# An antibody Fv against a bacterial YgiT-type zinc finger protein

The starting design is a 234-residue antibody Fv that sits mainly against the strands of a bacterial YgiT-type zinc finger protein. All structures and binding effects described here come from computation, and none from experiment.

Target sequence: MVTTFPKETFIPEKVTYTIEVDGKLIVIENVPARVCLETGEQLFSAETVERIQQLIRNKQKPARVMEVPVFEFA

Starting design: VH: QVQLVQSGAEVKKPGASVKVSCKASGYTFTKHNIHWVRQAPGQGLEWMGYIDPQFGTTNYHQNFKDRVTMTRDTSISTAYMELSRLRSDDTAVYYCARSLAANSLTPLMEPWGQGTTVTVSS VL: DIVMSQSPSSLSASVGDRVTITCKSSQSLYDSDFSLDALAWYQQKPGKSPKLLIYWASSRLSGVPDRFSGSGSGTDFTLTISSLQPEDFATYYCQQFYDGSTFGQGTKLEIK

In silico complex, binder last:
């Protein structure tokens, strides 16, 4: 019996990473990742995760801010 | 199938503007940057910049920043490139191209639209 | 801008030949985040749009034949076609994606 797995091609890419912290959306640009071309799944190294955590923990001055619309589902 | 379909050929006079459209299908339009690249007759490829369709933010090459405007309409999955103050050396085929990976700032491009010929002549 | 210089500008070759195209950048394309060089190769057939062949200097996009290979690092890069096929007659472009994007001037490959 032949078992097939979905094709997964992970390539190095700089991505935009979004996370919620204390009720606020934080956007981090140019984060190194490996991205699955088929699914969009993102993999981050331990070093990258630590750097993201440092940015959040240290509350560094943002490069810019943006407004995020909030809608109610009726 | 991921597909980018561009608007038809344009003939313009010097000093005019041209707006080329690029309609995307087969993927989530807002998840991939759209790049614009042009090719003058018998010449190579020249990167013009990109738009992030989710936020509408742009990054233009220095040579075009004063004359190019890139926009999009997410409701119809369409990106636009407008080049103003046209001159004869703007005669070229203009391509749109999708970023290879979702949510990527890296300008690896696949697939490309079929190209739009813009001719600028007196 | 990072200047990309290709060599040769054109060449003629026969089916079955091994073809080598070179690309030199005005500065290193090495990306320390990935330990890879930010260089790609594209193919463009007459009257058609470009197609991506090779990314990160040596990685082949899915569906690209094994006869295409990329090599090199830093400022010096090579695209090799190990056994030329009739459908390979096209113009080939290198692209840096280290800082913005710039393309080489192209190498036209013609049938002899």
């Amino acid at each position: 019996m032949v078992t097939t797995f979905p094709k997964e091609t992970f390539i190095p890419e700089k991505v935009t990473y979004t996370i919620e912290v204390d009720g606020k959306l934080i956007v981090i640009e140019n984060v190194p990742a490996r991205v699955c071309l088929e699914t969009g799944e993102q993999l981050f190294s331990a070093e990258t995760v630590e750097r993201i955590q440092q940015l959040i923990r240290n509350k560094q001055k943002p490069a810019r801010v943006m407004e995020v619309p909030v809608f109610e589902f009726a | 199938q991921v597909q980018l379909v561009q608007s038809g050929a344009e003939v313009k006079k010097p000093g005019a503007s041209v707006k080329v459209s690029c309609k995307a299908s087969g993927y989530t339009f807002t998840k991939h940057n759209i790049h614009w690249v042009r090719q003058a007759p018998g010449q190579g490829l020249e990167w013009m910049g990109y738009i992030d369709p989710q936020f509408g933010t742009t990054n233009y090459h220095q040579n075009f920043k004063d004359r190019v405007t890139m926009t999009r309409d997410t409701s119809i999955s369409t990106a636009y490139m407008e080049l103003s103050r046209l001159r004869s050396d703007d005669t070229a085929v203009y391509y749109c191209a999708r970023s290879l990976a979702a949510n990527s700032l890296t300008p690896l491009m696949e697939p490309w639209g079929q190209g739009t010929t813009v001719t600028v002549s007196s | 801008d990072i200047v990309m210089s290709q060599s040769p500008s054109s060449l003629s070759a026969s089916v079955g030949d091994r073809v080598t195209i070179t690309c030199k950048s005005s500065q290193s394309l090495y990306d320390s985040d990935f330990s890879l060089d930010a260089l790609a190769w594209y193919q463009q057939k007459p009257g058609k749009s470009p197609k991506l062949l090779i990314y990160w200097a040596s990685s082949r996009l899915s569906g690209v034949p094994d006869r295409f290979s990329g090599s090199g690092s830093g400022t010096d890069f090579t695209l090799t076609i190990s056994s030329l096929q009739p459908e390979d007659f096209a113009t080939y472009y290198c692209q840096q994606f280290y800082d913005g994007s710039t393309f080489g001037q192209g190498t036209k490959l013609e049938i002899k």

HC and LC mark the binder's heavy and light chains, and numbering is sequential along each chain. CDR-H3 makes backbone hydrogen bonds with target K14 and T16 and surrounds target E13. CDR-L1 offers two aspartates to target K14, while several LC side chains cover target P12. Each step modifies the reference, meaning the best design so far, and is compared with it.

## Step 1: LC D31W

LC D31, in CDR-L1, forms a salt bridge with target K14. With D31W in place, the target is predicted to be engaged far worse than by the reference. The variant cannot be placed reliably, so its contacts are unknown. Losing the charge probably hurts, and the bulky indole may add to the cost.

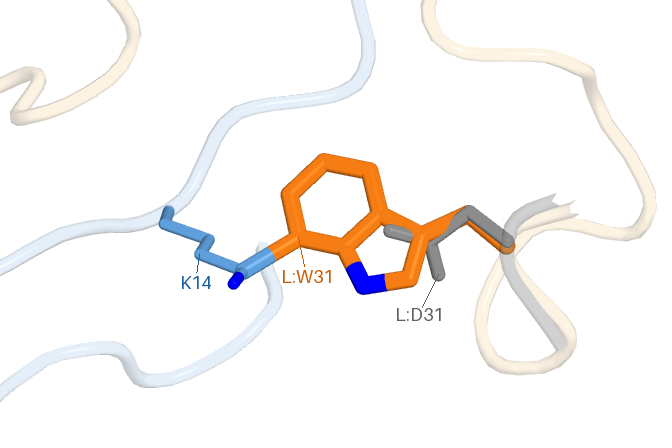
LC D31W beside target K14, with the old side chain gray, the new one orange and the target blue. Here and below, any dashes link polar atoms that lie close in one sampled model; the text counts only contacts that most of the models share.

## Step 2: HC S104F and LC L61I

HC S104, in CDR-H3, rests against target E13 and hydrogen-bonds to it, while LC L61, in CDR-L2, only grazes target L37. The prediction flags this pair for a possible affinity loss. No dependable binding geometry emerges. Phenylalanine cannot supply the serine's hydroxyl, although the effects of the two replacements cannot be separated.

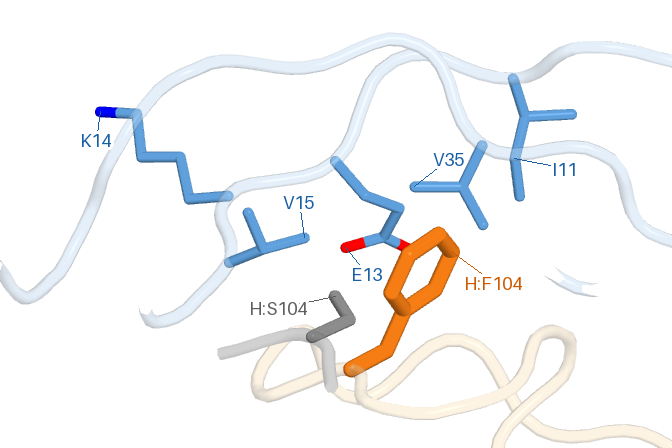
HC S104F with target I11, E13, K14, V15 and V35.

## Step 3: HC L100I

HC L100, in CDR-H3, lies against target I11 and L37. The modelled interface after L100I is plausibly more stable, and this variant becomes the reference. Isoleucine keeps the contact with target L37 and gives up target I11, so the contacts do not explain the gain. Its branching near the backbone might help to shape the loop.

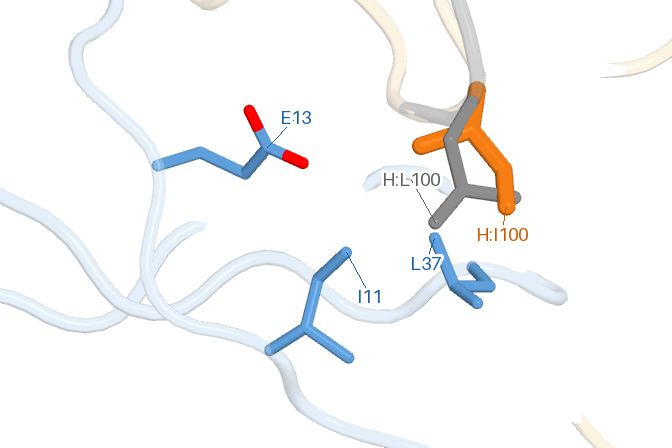
HC L100I with target I11, E13 and L37.

## Step 4: LC L36F

LC L36, in CDR-L1, touches the ring of target P12. Once it carries L36F, the binder is predicted to hold the target far more loosely. Its position on the target becomes uncertain. LC F34 and LC W56 already meet the same proline, so there may be no room for another aromatic ring.

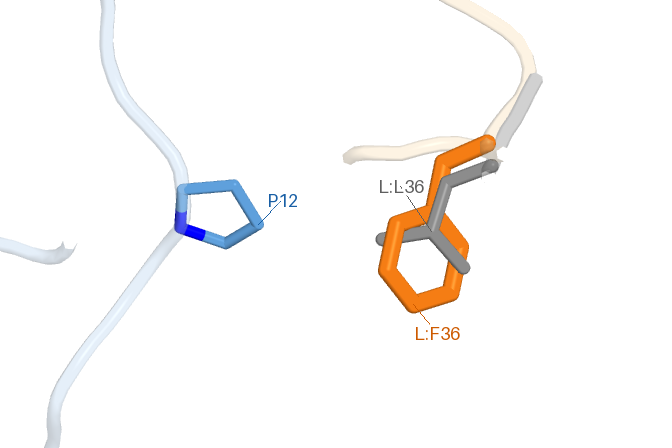
LC L36F beside target P12.

## Step 5: LC D33W and LC Y55M

LC D33, in CDR-L1, lies against target K14 and P32 and forms a salt bridge with the lysine. The framework residue LC Y55 contacts target I11. If both replacements were made, binding would be expected to suffer.

LC W33 keeps target P32 and reaches target E47 but leaves the lysine, while LC M55 still meets target I11. The missing salt bridge is a plausible cause, though the methionine may contribute.

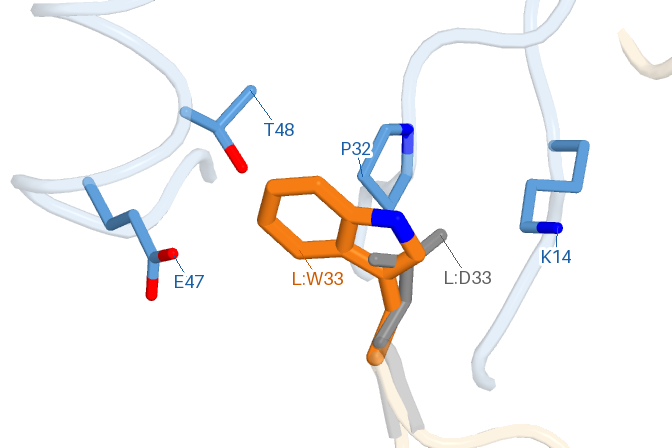
LC D33W with target K14, P32, E47 and T48.

## Step 6: HC S104R and LC W56N

In the reference, HC S104 hydrogen-bonds to target E13 and to the backbone of target K14. LC W56, in CDR-L2, covers target P12 and hydrogen-bonds to its backbone. For this pair, predicted binding is much lower. There is no trustworthy model of the complex. Arginine may be too large for the serine's site despite the nearby negative charge, and asparagine offers the proline little surface. Either could be responsible.

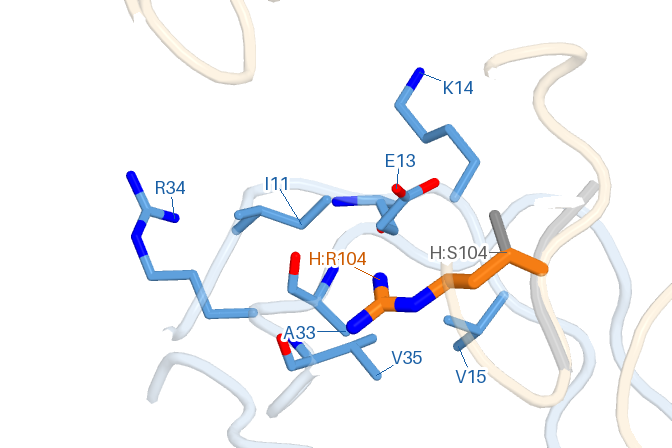
HC S104R, overlaid on the earlier design's pose, with target residues including E13, K14, R34 and V35.

## Step 7: HC I100W and HC N103E

Within CDR-H3, HC I100 touches target L37, and HC N103 pairs backbone to backbone with target T16. With both replacements in place, computed engagement of the target is far worse than for the reference. The binding arrangement is left unresolved. Crowding by the tryptophan or a poorly accommodated charge on the glutamate could disturb the loop.

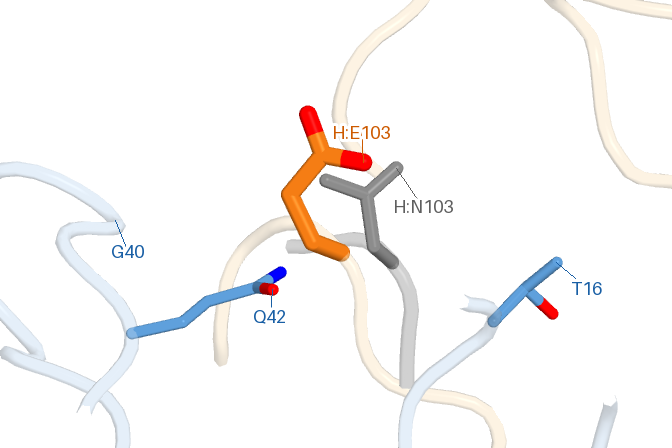
HC N103E with target T16, G40 and Q42.

## Step 8: HC T106G

HC T106, in CDR-H3, sits against target E13 and hydrogen-bonds to it and to the backbone of target K14. The prediction flags T106G as possibly neutral for affinity, and the reference stays.

Glycine bonds to target E13 through its own backbone. Elsewhere, HC F55 leaves target M66, HC N103 loses its bond to target T16, and LC F34 leaves target A33. The threonine side chain seems dispensable, but it is unclear why these other losses cost so little.

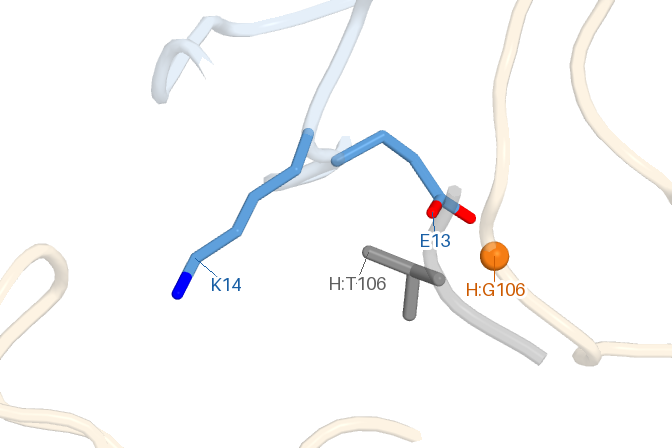
HC T106G with target E13 and K14.

## Step 9: LC D31G

This replacement removes the side chain of LC D31, a salt-bridge partner of target K14. After D31G, the modelled interface is plausibly less stable. Glycine makes no lasting contact with the target, and LC F34 also loses touch with the lysine. Since no bulk is added, the result suggests that the aspartate itself is useful.

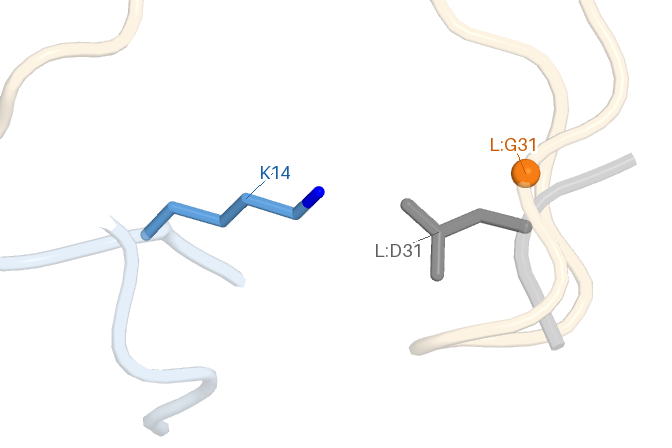
LC D31G beside target K14.

## Step 10: HC N103Q and LC D31Q

HC N103 has its backbone bond to target T16, and LC D31 its salt bridge to target K14. Once both become glutamine, the binder is expected to bind more loosely.

HC Q103 preserves the backbone bond, LC Q31 merely brushes the lysine, and LC F34 loses target A33. The loss of charge fits the other results at LC position 31 as an explanation, but a cost from HC N103Q cannot be excluded.

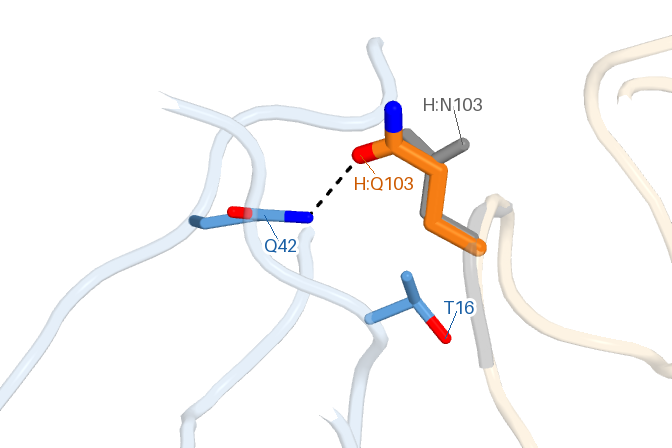
HC N103Q with target T16 and Q42.

## Step 11: LC D33I

LC D33 both touches target P32 and pairs its charge with target K14. If D33I were made, binding would probably be compromised, according to the prediction. Isoleucine retains only the proline contact. HC F55 gains target V27, while LC F34 loses target A33. As in step 5, nonpolar contact appears to be a poor substitute for the salt bridge.

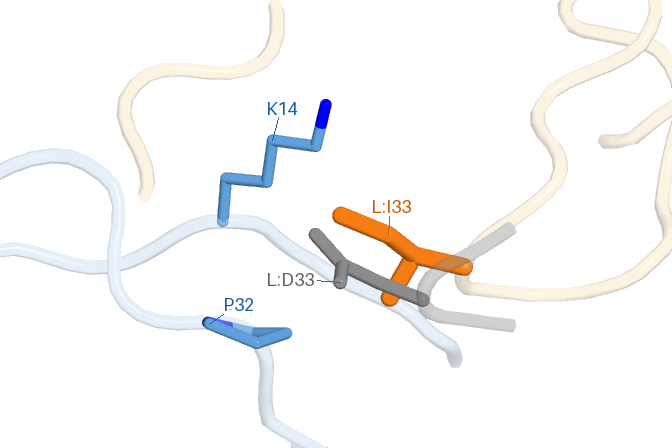
LC D33I with target K14 and P32.

## Step 12: HC T106L and LC F34W

HC T106 hydrogen-bonds to target E13 and the backbone of target K14. LC F34, in CDR-L1, spans target P12, E13, K14, P32 and A33. For this pair, predicted binding is higher, and both replacements join HC L100I in the reference.

HC L106 lies against target E13 and K14 without the threonine's hydrogen bonds. LC W34 trades target K14 for R34 and adds a hydrogen bond to the backbone of target E13, which an indole can donate and a phenyl ring cannot. HC N103 gains a bond to target Q42 and HC L105 reaches target V15, while HC S104 sits less closely against target E13. A better overall fit is plausible, but neither replacement can be credited alone.

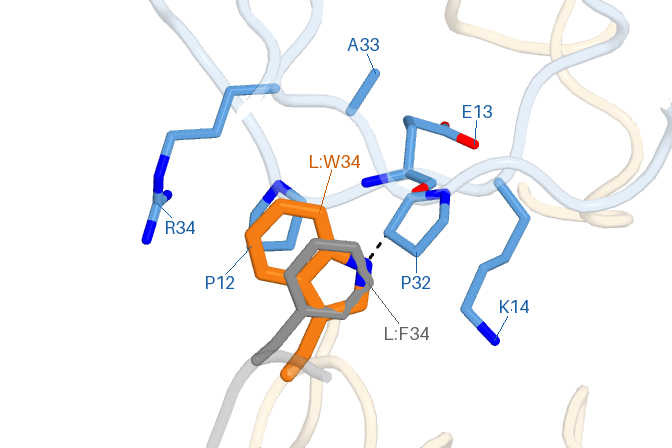
LC F34W with target P12, E13, K14, P32, A33 and R34.

## Step 13: HC F55L

HC F55, in CDR-H2, rests on target M66, a loop residue. The computed interface after F55L is plausibly as stable as before, so the reference keeps phenylalanine. Leucine only skims target T16, and LC W34 loses some contact with target E13. The interaction with the methionine apparently contributes little.

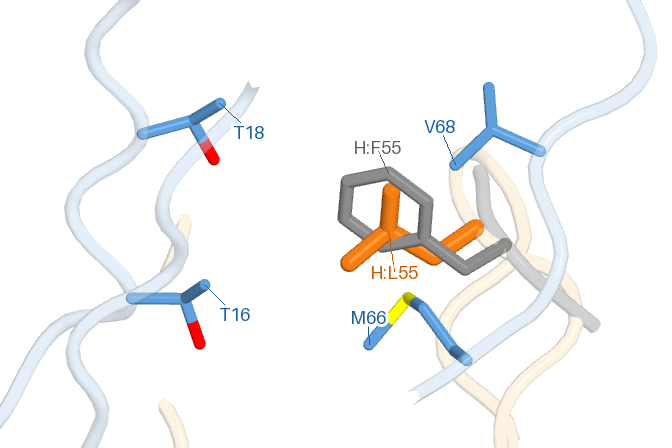
HC F55L with target T16, T18, M66 and V68.

## Step 14: LC D33Y and LC W56L

LC D33 contacts target P32 and forms a salt bridge with target K14, while LC W56 covers target P12 and bonds to its backbone. Once it carries both replacements, the binder is predicted to bind far more loosely. No reliable placement is found. Tyrosine lacks the charge and leucine lacks the indole's hydrogen-bond donor, so two anchors may be lost together.

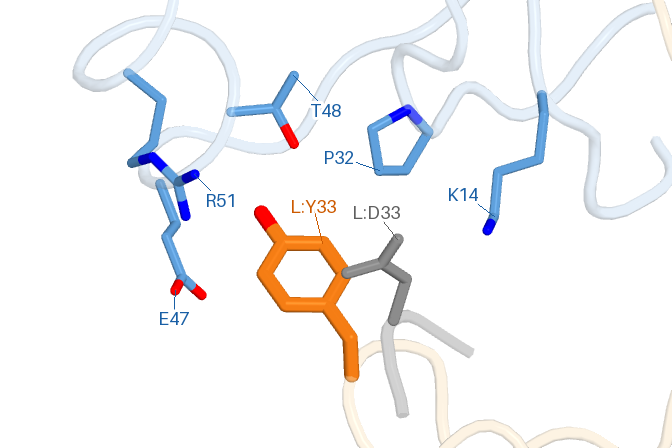
LC D33Y, overlaid on the earlier design's pose, with target K14, P32, E47, T48 and R51.

## Step 15: HC L106H

HC L106 lies against target E13 and K14. If L106H were made, binding would be expected to weaken. Histidine keeps both contacts and adds a hydrogen bond to target E13. HC F55 also gains target V27, and HC S104 settles back against target E13.

These contacts do not account for the loss. Taking the polar ring out of water may cost more than its bond repays, which fits the apparently small value of threonine's bonds in step 8.

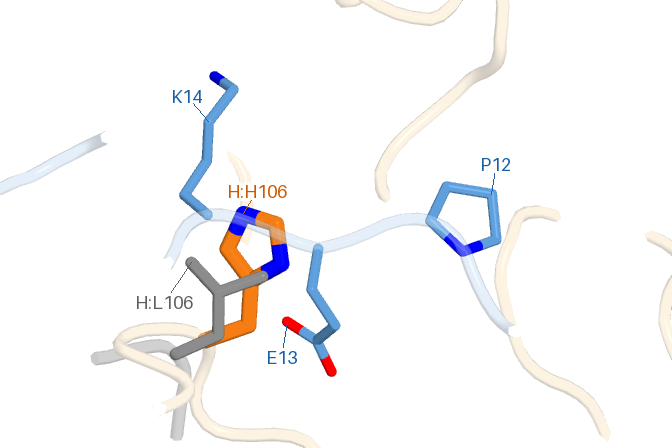
HC L106H with target P12, E13 and K14.

## Step 16: HC L105D

HC L105, in CDR-H3, pairs backbone to backbone with target K14 and touches target V15, E29 and N30. With L105D in place, the target is predicted to be engaged better than by the reference, and the replacement is kept.

Aspartate loses target E29 but preserves the other contacts. It now touches and hydrogen-bonds to target T16, and also bonds to the backbones of target T16 and N30. This site seems to offer hydrogen-bond donors that a carboxylate can use and leucine cannot.

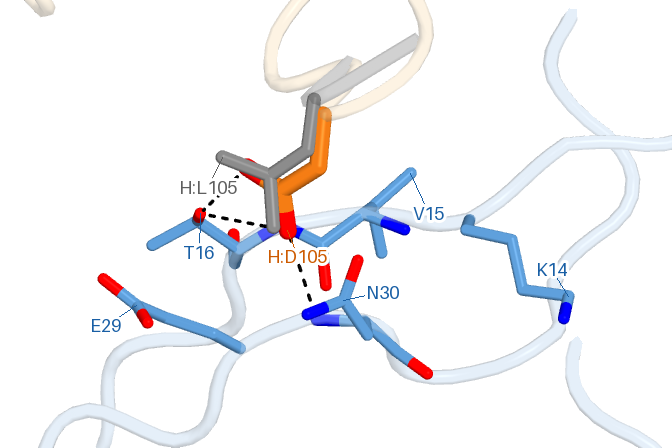
HC L105D with target K14, V15, T16, E29 and N30.

## The design with HC L100I, L105D, T106L and LC F34W

The best design overall carries these four replacements. It is predicted to bind far better than the starting design, and its interface is modelled with confidence.

Final design: VH: QVQLVQSGAEVKKPGASVKVSCKASGYTFTKHNIHWVRQAPGQGLEWMGYIDPQFGTTNYHQNFKDRVTMTRDTSISTAYMELSRLRSDDTAVYYCARSIAANSDLPLMEPWGQGTTVTVSS VL: DIVMSQSPSSLSASVGDRVTITCKSSQSLYDSDWSLDALAWYQQKPGKSPKLLIYWASSRLSGVPDRFSGSGSGTDFTLTISSLQPEDFATYYCQQFYDGSTFGQGTKLEIK

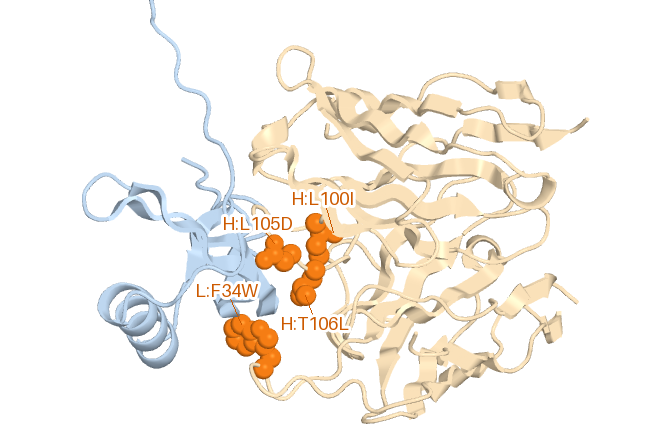
The whole final complex, with the target pale blue, the binder pale orange and the side chains that differ from the start as orange spheres.

## What this target wants from a binder

The predictions favor an interface centred on the target strand from I11 to T16. On the light chain, they favor aspartates at LC 31 and 33 to pair with target K14, since every variant lacking either fares worse. Around target P12 they favor leucine at LC 36 and tryptophans at LC 34 and 56, although the evidence for both tryptophans comes from paired replacements.

In CDR-H3, they favor isoleucine at HC 100 against target L37 and aspartate at HC 105 to accept hydrogen bonds from target T16 and N30. The preferred design also keeps HC N103 along target T16 and the small, polar HC S104 beside target E13, neither of which is varied alone. At HC 106, leucine is preferred to histidine, and side-chain hydrogen bonds appear unnecessary. HC 55 accepts either phenylalanine or leucine.

The predictions argue against removing the charges beside target K14 or enlarging LC 36 to phenylalanine. Less certainly, they also disfavor bulky residues at HC 100 and 104, a longer side chain at HC 103 and a smaller one at LC 56.